# Side-chain substitutions in a minibinder against BtuD

The target was the vitamin B12 import ATP-binding protein BtuD from Bacillota.

Target sequence: MGVQFQEANYQDKITVAELCRVTQSLYQTPSDYEDLLKQFALWDKAKSQVSELSGGQKQSLFIVLALIPNPEAVFLDELTTGLDARARRDVWKYLSDLKAKGLTILLTSHFMDEVEALCDKIMILKSGKSIFYGTVREAIEASPYKKFEDTYLWYTDEEGKENESI

Starting binder sequence: GGAKIFALIPASRGKYEPVKMPDIEEVFEKVKDMSASEVVDYLFELVLENAKQSKDSADVIEFIAYLFPYLQYYFTYVRKQ

This is the structural model for those sequences.
Amino acid sequence: MGVQFQEANYQDKITVAELCRVTQSLYQTPSDYEDLLKQFALWDKAKSQVSELSGGQKQSLFIVLALIPNPEAVFLDELTTGLDARARRDVWKYLSDLKAKGLTILLTSHFMDEVEALCDKIMILKSGKSIFYGTVREAIEASPYKKFEDTYLWYTDEEGKENESI
Amino acid sequence: GGAKIFALIPASRGKYEPVKMPDIEEVFEKVKDMSASEVVDYLFELVLENAKQSKDSADVIEFIAYLFPYLQYYFTYVRKQ
């Protein structure tokens, strides 16, 4: 049995705990991955393969991995996309709790209810270009509307953009 | 101030050509005494100001993805050291 071939199979079958330990080994003062897995309701999956996790469990694991360096800030890309309503609310609670513990979070989202519920500052994009930066309240006050979803639609009105096509 | 949650809306993806930025050493010197949320706020103000002055549209998600390695480097090695 050749020992050298196990390494390729090992990467394809990596467990949650193995991925966390590898990630921990990259840093001098990492967070304890076991505590993080417990916090994110993944401890019972520690010996499971990453490929076997549900979408919501994979998203929670991605948060755990981002926290292992013991960071002051994290970037989270479309974290709740594809999750059912309960899983989204669980992620919202996780993010709110992390912020309360001193973590600054930079996220991408296209869900206006999520942005309004969670976010202190927002950048509104139109065709990939920044057209507003500020609070949700400031965005609403600059618009003719009282609700953030209407405000967002007003900022990103595609009327002129579609007419520019040939 | 304290810790904050920042959002980019909408989360679209484009090509991977970053918008031109100030020299990274100048950015680090400017932000060296800032909190993490103050650093993110400062960088987003740079993105907004750059977008107002640029005639070329650039995908802000790609611009932030370009910034993210610098943010991770700063918070992992500069602040943690």
């Amino acid at each position: 049995m050749g020992v050298q071939f196990q390494e390729a199979n090992y990467q394809d079958k990596i467990t949650v705990a193995e991925l966390c330990r590898v990630t921990q080994s990259l840093y001098q003062t990492p967070s304890d991955y076991e505590d993080l897995l417990k916090q994110f309701a993944l401890w019972d999956k520690a010996k499971s393969q990453v490929s076997e996790l549900s979408g919501g469990q994979k998203q929670s694991l991605f948060i755990v991995l981002a926290l292992i360096p013991n960071p002051e800030a994290v970037f989270l890309d479309e974290l709740t996309t594809g999750l059912d309503a309960r899983a989204r609310r669980d992620v919202w609670k996780y993010l709110s709790d992390l912020k309360a513990k001193g973590l600054t979070i930079l996220l991408t989202s296209h869900f206006m209810d999520e942005v309004e519920a969670l976010c202190d500052k927002i950048m509104i994009l139109k065709s990939g270009k920044s057209i507003f930066y500020g609070t949700v309240r400031e965005a609403i006050e600059a618009s003719p509307y009282k609700k953030f979803e209407d405000t967002y639609l007003w900022y990103t009105d595609e009327e002129g953009k579609e007419n520019e096509s040939i | 101030g304290g810790a904050k949650i920042f959002a980019l809306i909408p989360a679209s993806r484009g090509k991977y050509e970053p918008v031109k930025m100030p020299d990274i050493e100048e950015v680090f010197e400017k932000v060296k005494d800032m909190s993490a949320s103050e650093v993110v706020d400062y960088l987003f103000e740079l993105v907004l100001e750059n977008a107002k002055q640029s005639k070329d549209s650039a995908d802000v998600i790609e611009f932030i993805a370009y910034l993210f390695p610098y943010l991770q480097y700063y918070f992992t090695y500069v602040r943690k050291q």

Every structure and effect reported here was computationally predicted rather than measured.

## 1. Position 11

The first trial changed A to L at position 11, a binder loop site without stable target contacts. Predicted binding was essentially unchanged, and the starting design remained the parent sequence. Leucine lay against target I124, L125, K126, Y152, Y155 and T156, with a backbone hydrogen bond to L125. Packing lost at binder V47 and A51 may have offset these gains.

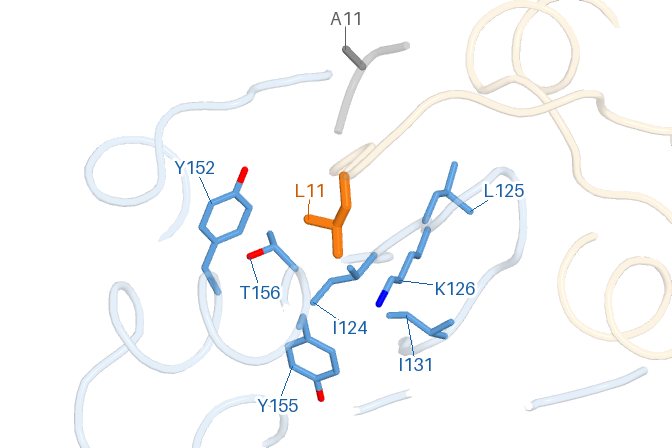
A to L at position 11, with the old side chain (gray) overlaid on the new (orange) near target L125, Y152 and Y155 (blue). These views use one predicted model apiece and draw its polar contacts as dashes; the discussion ignores those that don't recur across predictions.

## 2. Positions 9 and 36

I to Y at position 9 was paired with A to E at position 36. In the binder's strand, I9 had packed against target M112, V115, I122, F148 and Y152, while A36 in helix 2 touched target E72. The variant ranked far worse and could not be placed reliably on the target. Tyrosine may have crowded a hydrophobic pocket, or glutamate may have repelled E72.

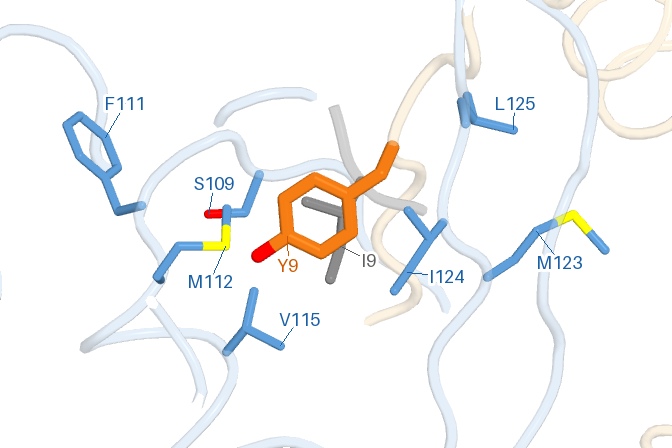
I to Y at position 9, superimposed on the parent pose near target M112, V115 and I124.

## 3. Positions 5 and 79

This trial combined I to L at position 5 with R to K at position 79. Strand residue I5 had contacted target K99, I105, L107, L118 and C119, and loop residue R79 formed a salt bridge with target E72. The pair underperformed in silico. No dependable binding geometry emerged, leaving it unclear which conservative substitution mattered.

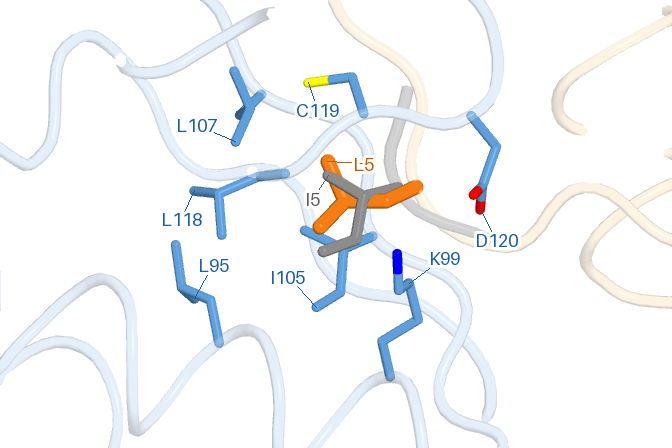
I to L at position 5, near target I105, L107 and L118.

## 4. Position 47

V to K at position 47 replaced a helix 2 residue resting on target M123. The variant ranked about level with the parent sequence and was not kept. Lysine only grazed target S130, suggesting that the valine contact contributed little.

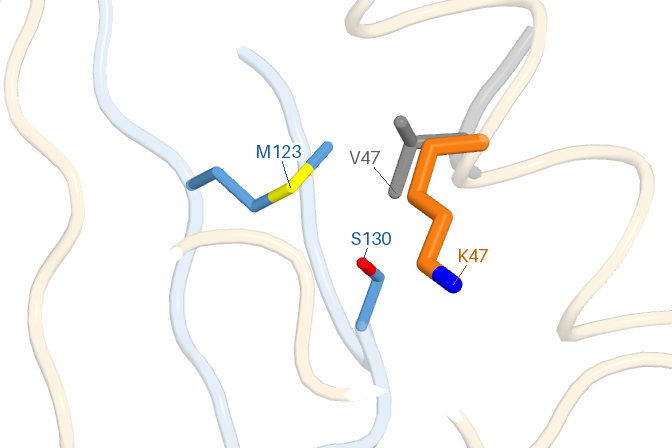
V to K at position 47, beside target M123 and S130.

## 5. Position 57

In helix 3, S to D at position 57 replaced a serine in marginal contact with target S127 and K129. Predicted binding was greatly improved, and this variant became the parent sequence. Aspartate packed against target L125 and K126 and hydrogen-bonded to the backbone of K126, S127 and G128. Its carboxylate probably anchored this turn by accepting bonds from amides that the shorter serine could not engage.

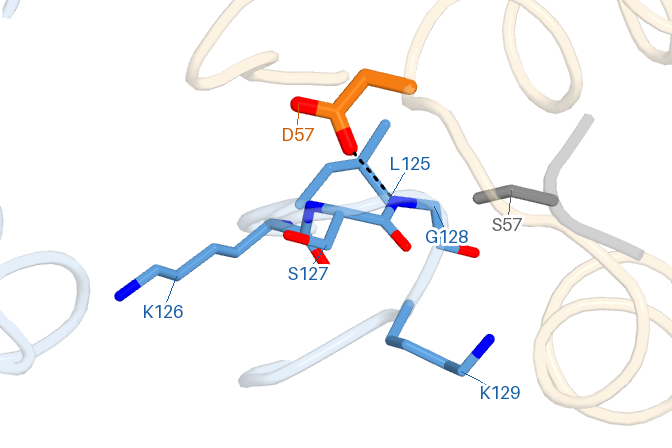
S to D at position 57, with the old binder overlaid on the new pose, near target L125 to K129.

## 6. Position 6

F to Y at position 6 added a hydroxyl to a strand residue lying against target T104, L106 and K121. The substitution was expected to make little difference and was not retained. Tyrosine preserved those contacts and the backbone bonds to target I105 and L107, so either ring apparently sufficed.

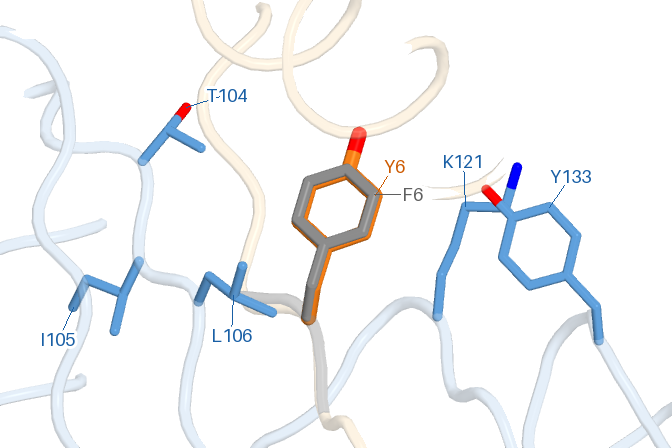
F to Y at position 6, near target T104, L106 and K121.

## 7. Position 3

A to M at position 3 lengthened a loop residue that had touched target G102 and L103. The result was a poorer predicted binder. Methionine reached target K99 and kept G102 but left L103, while binder K4 lost a backbone hydrogen bond to target T104. Binder A7 and L8 also lost some packing, suggesting a disturbance of the adjoining strand.

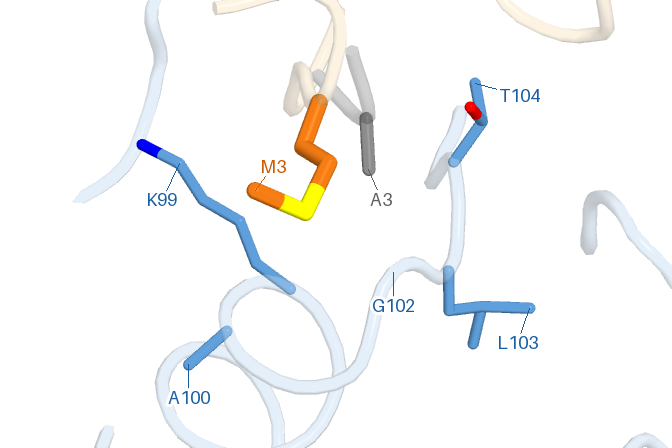
A to M at position 3, near target K99, G102 and L103.

## 8. Position 76

T to P at position 76 altered a helix 3 residue that brushed target Y27. Predicted binding was reduced. Proline made no persistent target contact, but with so little contact to lose, its tendency to distort helices was the likelier cause.

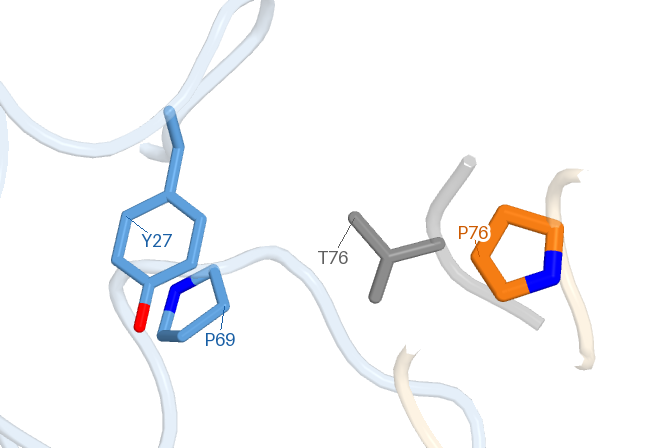
T to P at position 76, with target Y27 and P69.

## 9. Positions 68 and 75

Helix 3 received F to I at position 68 and F to G at position 75. Binder F68 had covered target A73, V74, F75 and L106, whereas the binder's own F75 had no consistent target partner. This variant underperformed by a large margin in silico. Isoleucine retained only A73 and L106, and binder I64 also lost contact with target F75. Reduced hydrophobic coverage, a helix loosened by glycine, or both could have been responsible.

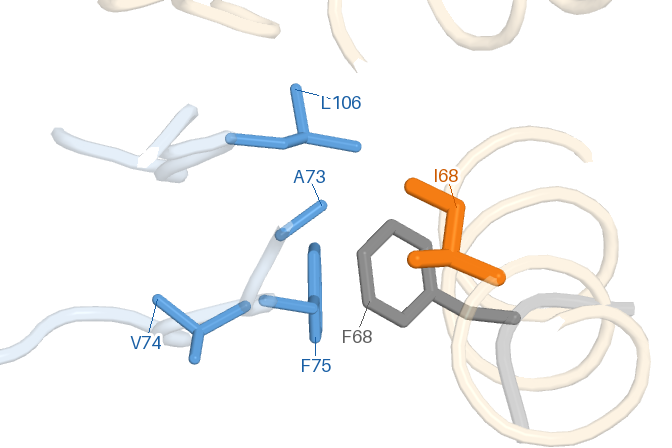
F to I at position 68, near target A73, V74, F75 and L106.

## 10. Position 3

A to S at position 3 added a hydroxyl to the alanine beside target G102 and L103. The variant ranked worse. Serine kept both contacts and hydrogen-bonded to the backbone of target K99, yet the bond between binder K4 and target T104 disappeared, as with methionine. Both replacements may have unsettled the start of the strand.

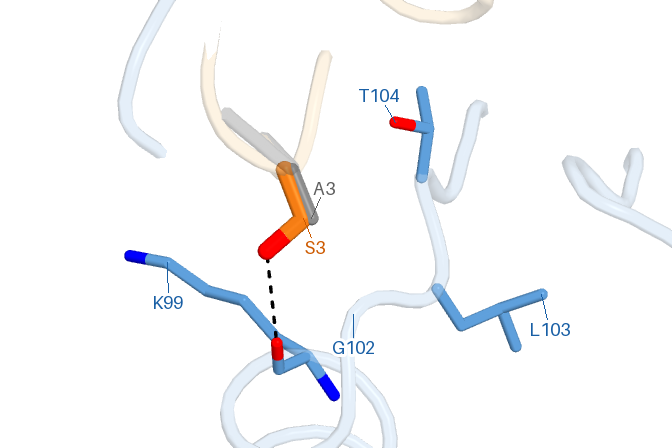
A to S at position 3, near target K99, G102, L103 and T104.

## 11. Position 54

S to F at position 54 replaced a loop residue that touched target G128 and made a backbone hydrogen bond with target K129. A far better predicted binder resulted and became the parent sequence. Phenylalanine kept the same partners, so local contacts did not explain the gain. Elsewhere, binder I9 gained packing against target F148, and binder A11 and Q72 bonded to the backbones of target L125 and A73, respectively. The binder may have seated better overall, although its K4 bond to target T104 and I64 contact with target F75 were lost, suggesting that neither was essential.

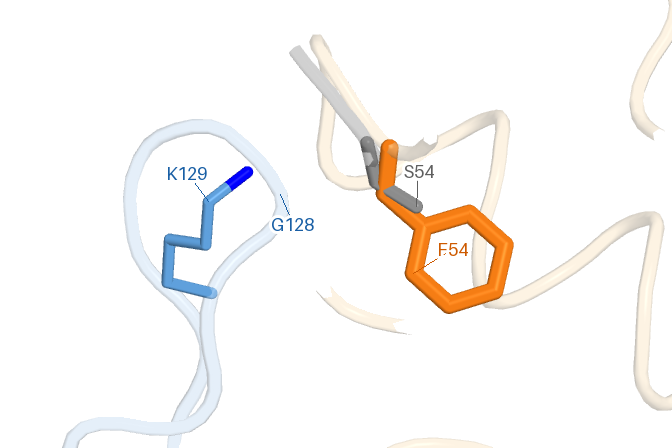
S to F at position 54, beside target G128 and K129.

## 12. Position 48

L to V at position 48 shortened a helix 2 side chain in contact with target M123. Predicted binding stayed about the same, and the parent sequence stood. Valine scarcely reached target M123 and S130, but new contacts, including binder A51 with target K129, may have compensated.

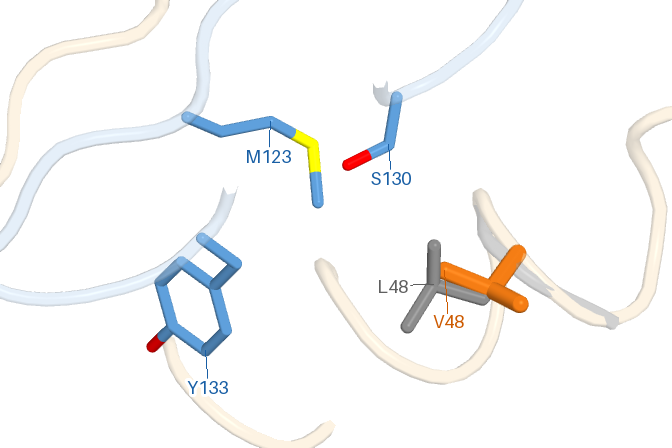
L to V at position 48, near target M123, S130 and Y133.

## 13. Position 5

I to T at position 5 introduced a polar group where isoleucine had met target K99, I105, L107, L118 and C119. The variant performed comparably in silico and was not adopted. Threonine lost K99 and L107 but preserved the backbone bonds to target D120 and K121. Its β-branching, shared with isoleucine but not leucine, may have suited the strand, although leucine was never tested alone.

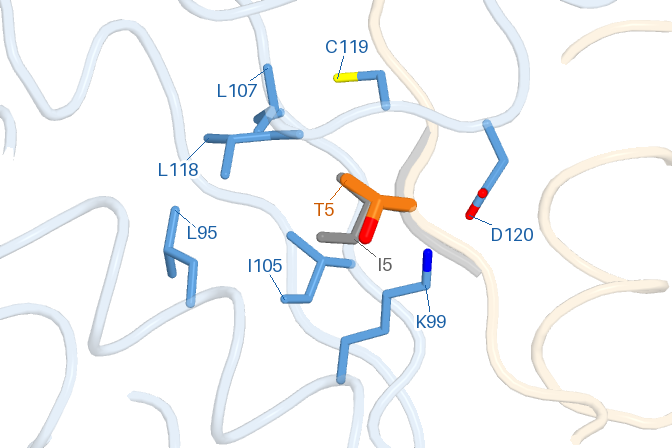
I to T at position 5, near target I105, L107, L118 and C119.

## 14. Position 77

Y to N at position 77 removed a helix 3 ring that had leaned on target Q28. The substitution was expected neither to help nor to hurt, and was set aside. Asparagine made only glancing contact with Q28, implying that this packing was dispensable.

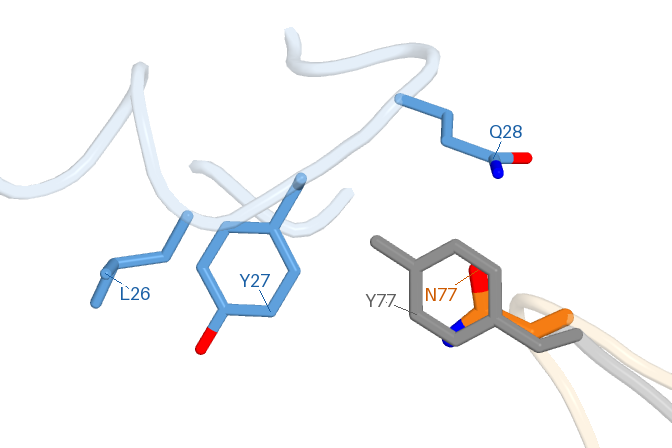
Y to N at position 77, near target L26, Y27 and Q28.

## 15. Positions 56 and 75

D to S at position 56 accompanied F to M at position 75. Loop residue D56 had lightly touched target S127 and G128, while binder F75 lacked a stable contact. The pair ranked better and was carried forward. Serine kept the same faint contacts, and methionine skimmed target E72 and A73. Binder I64 regained target F75 and binder Q72 met target P71, so helix 3 may have settled more closely, though neither substitution could be credited alone.

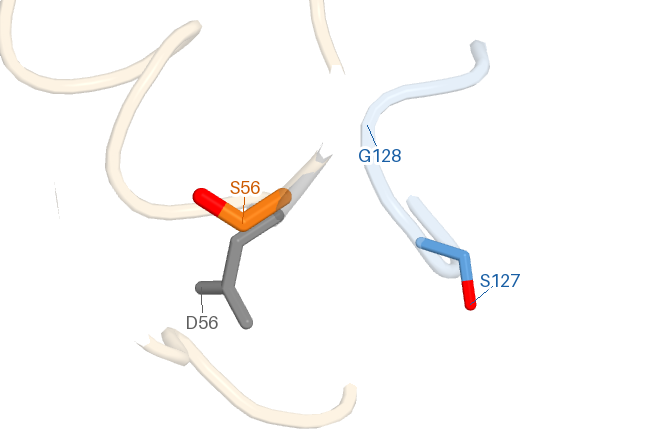
D to S at position 56, beside target S127 and G128.

## What the predictions favored

The best design ranked far better than the start and carried four substitutions, giving F54, S56, D57 and M75.

Final binder sequence: GGAKIFALIPASRGKYEPVKMPDIEEVFEKVKDMSASEVVDYLFELVLENAKQFKSDADVIEFIAYLFPYLQYYMTYVRKQ

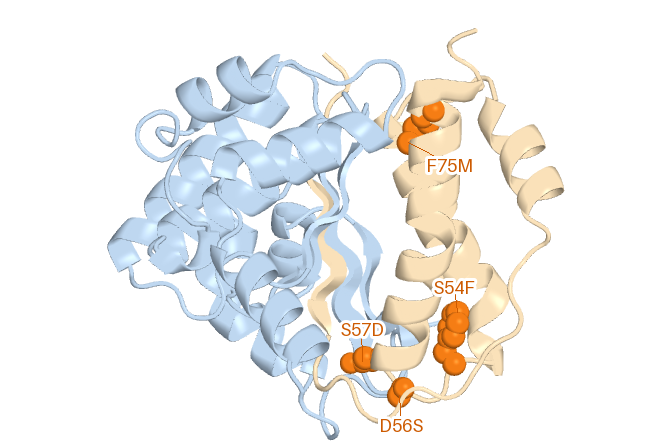
The final complex, with the target pale blue, the binder pale orange and the substituted side chains as orange spheres.

The predictions favored a binder strand, positions 4 to 9, paired with two target strands, with isoleucine at 9, an aromatic ring at 6 and possibly β-branching at 5. Binder F44, I64 and F68 covered hydrophobic target surface, while R13, D41 and R79 supplied salt bridges, though none was varied alone. The largest predicted gains arose beside the target's K126 to K129 turn, from a backbone-binding aspartate at binder position 57 and phenylalanine at 54.

Binder positions 11, 47, 48 and 77 tolerated the replacements tried. The predictions disfavored enlarging the alanine at 3 or placing proline at 76, along with three combinations: tyrosine at 9 with glutamate at 36, leucine at 5 with lysine at 79, and isoleucine at 68 with glycine at 75.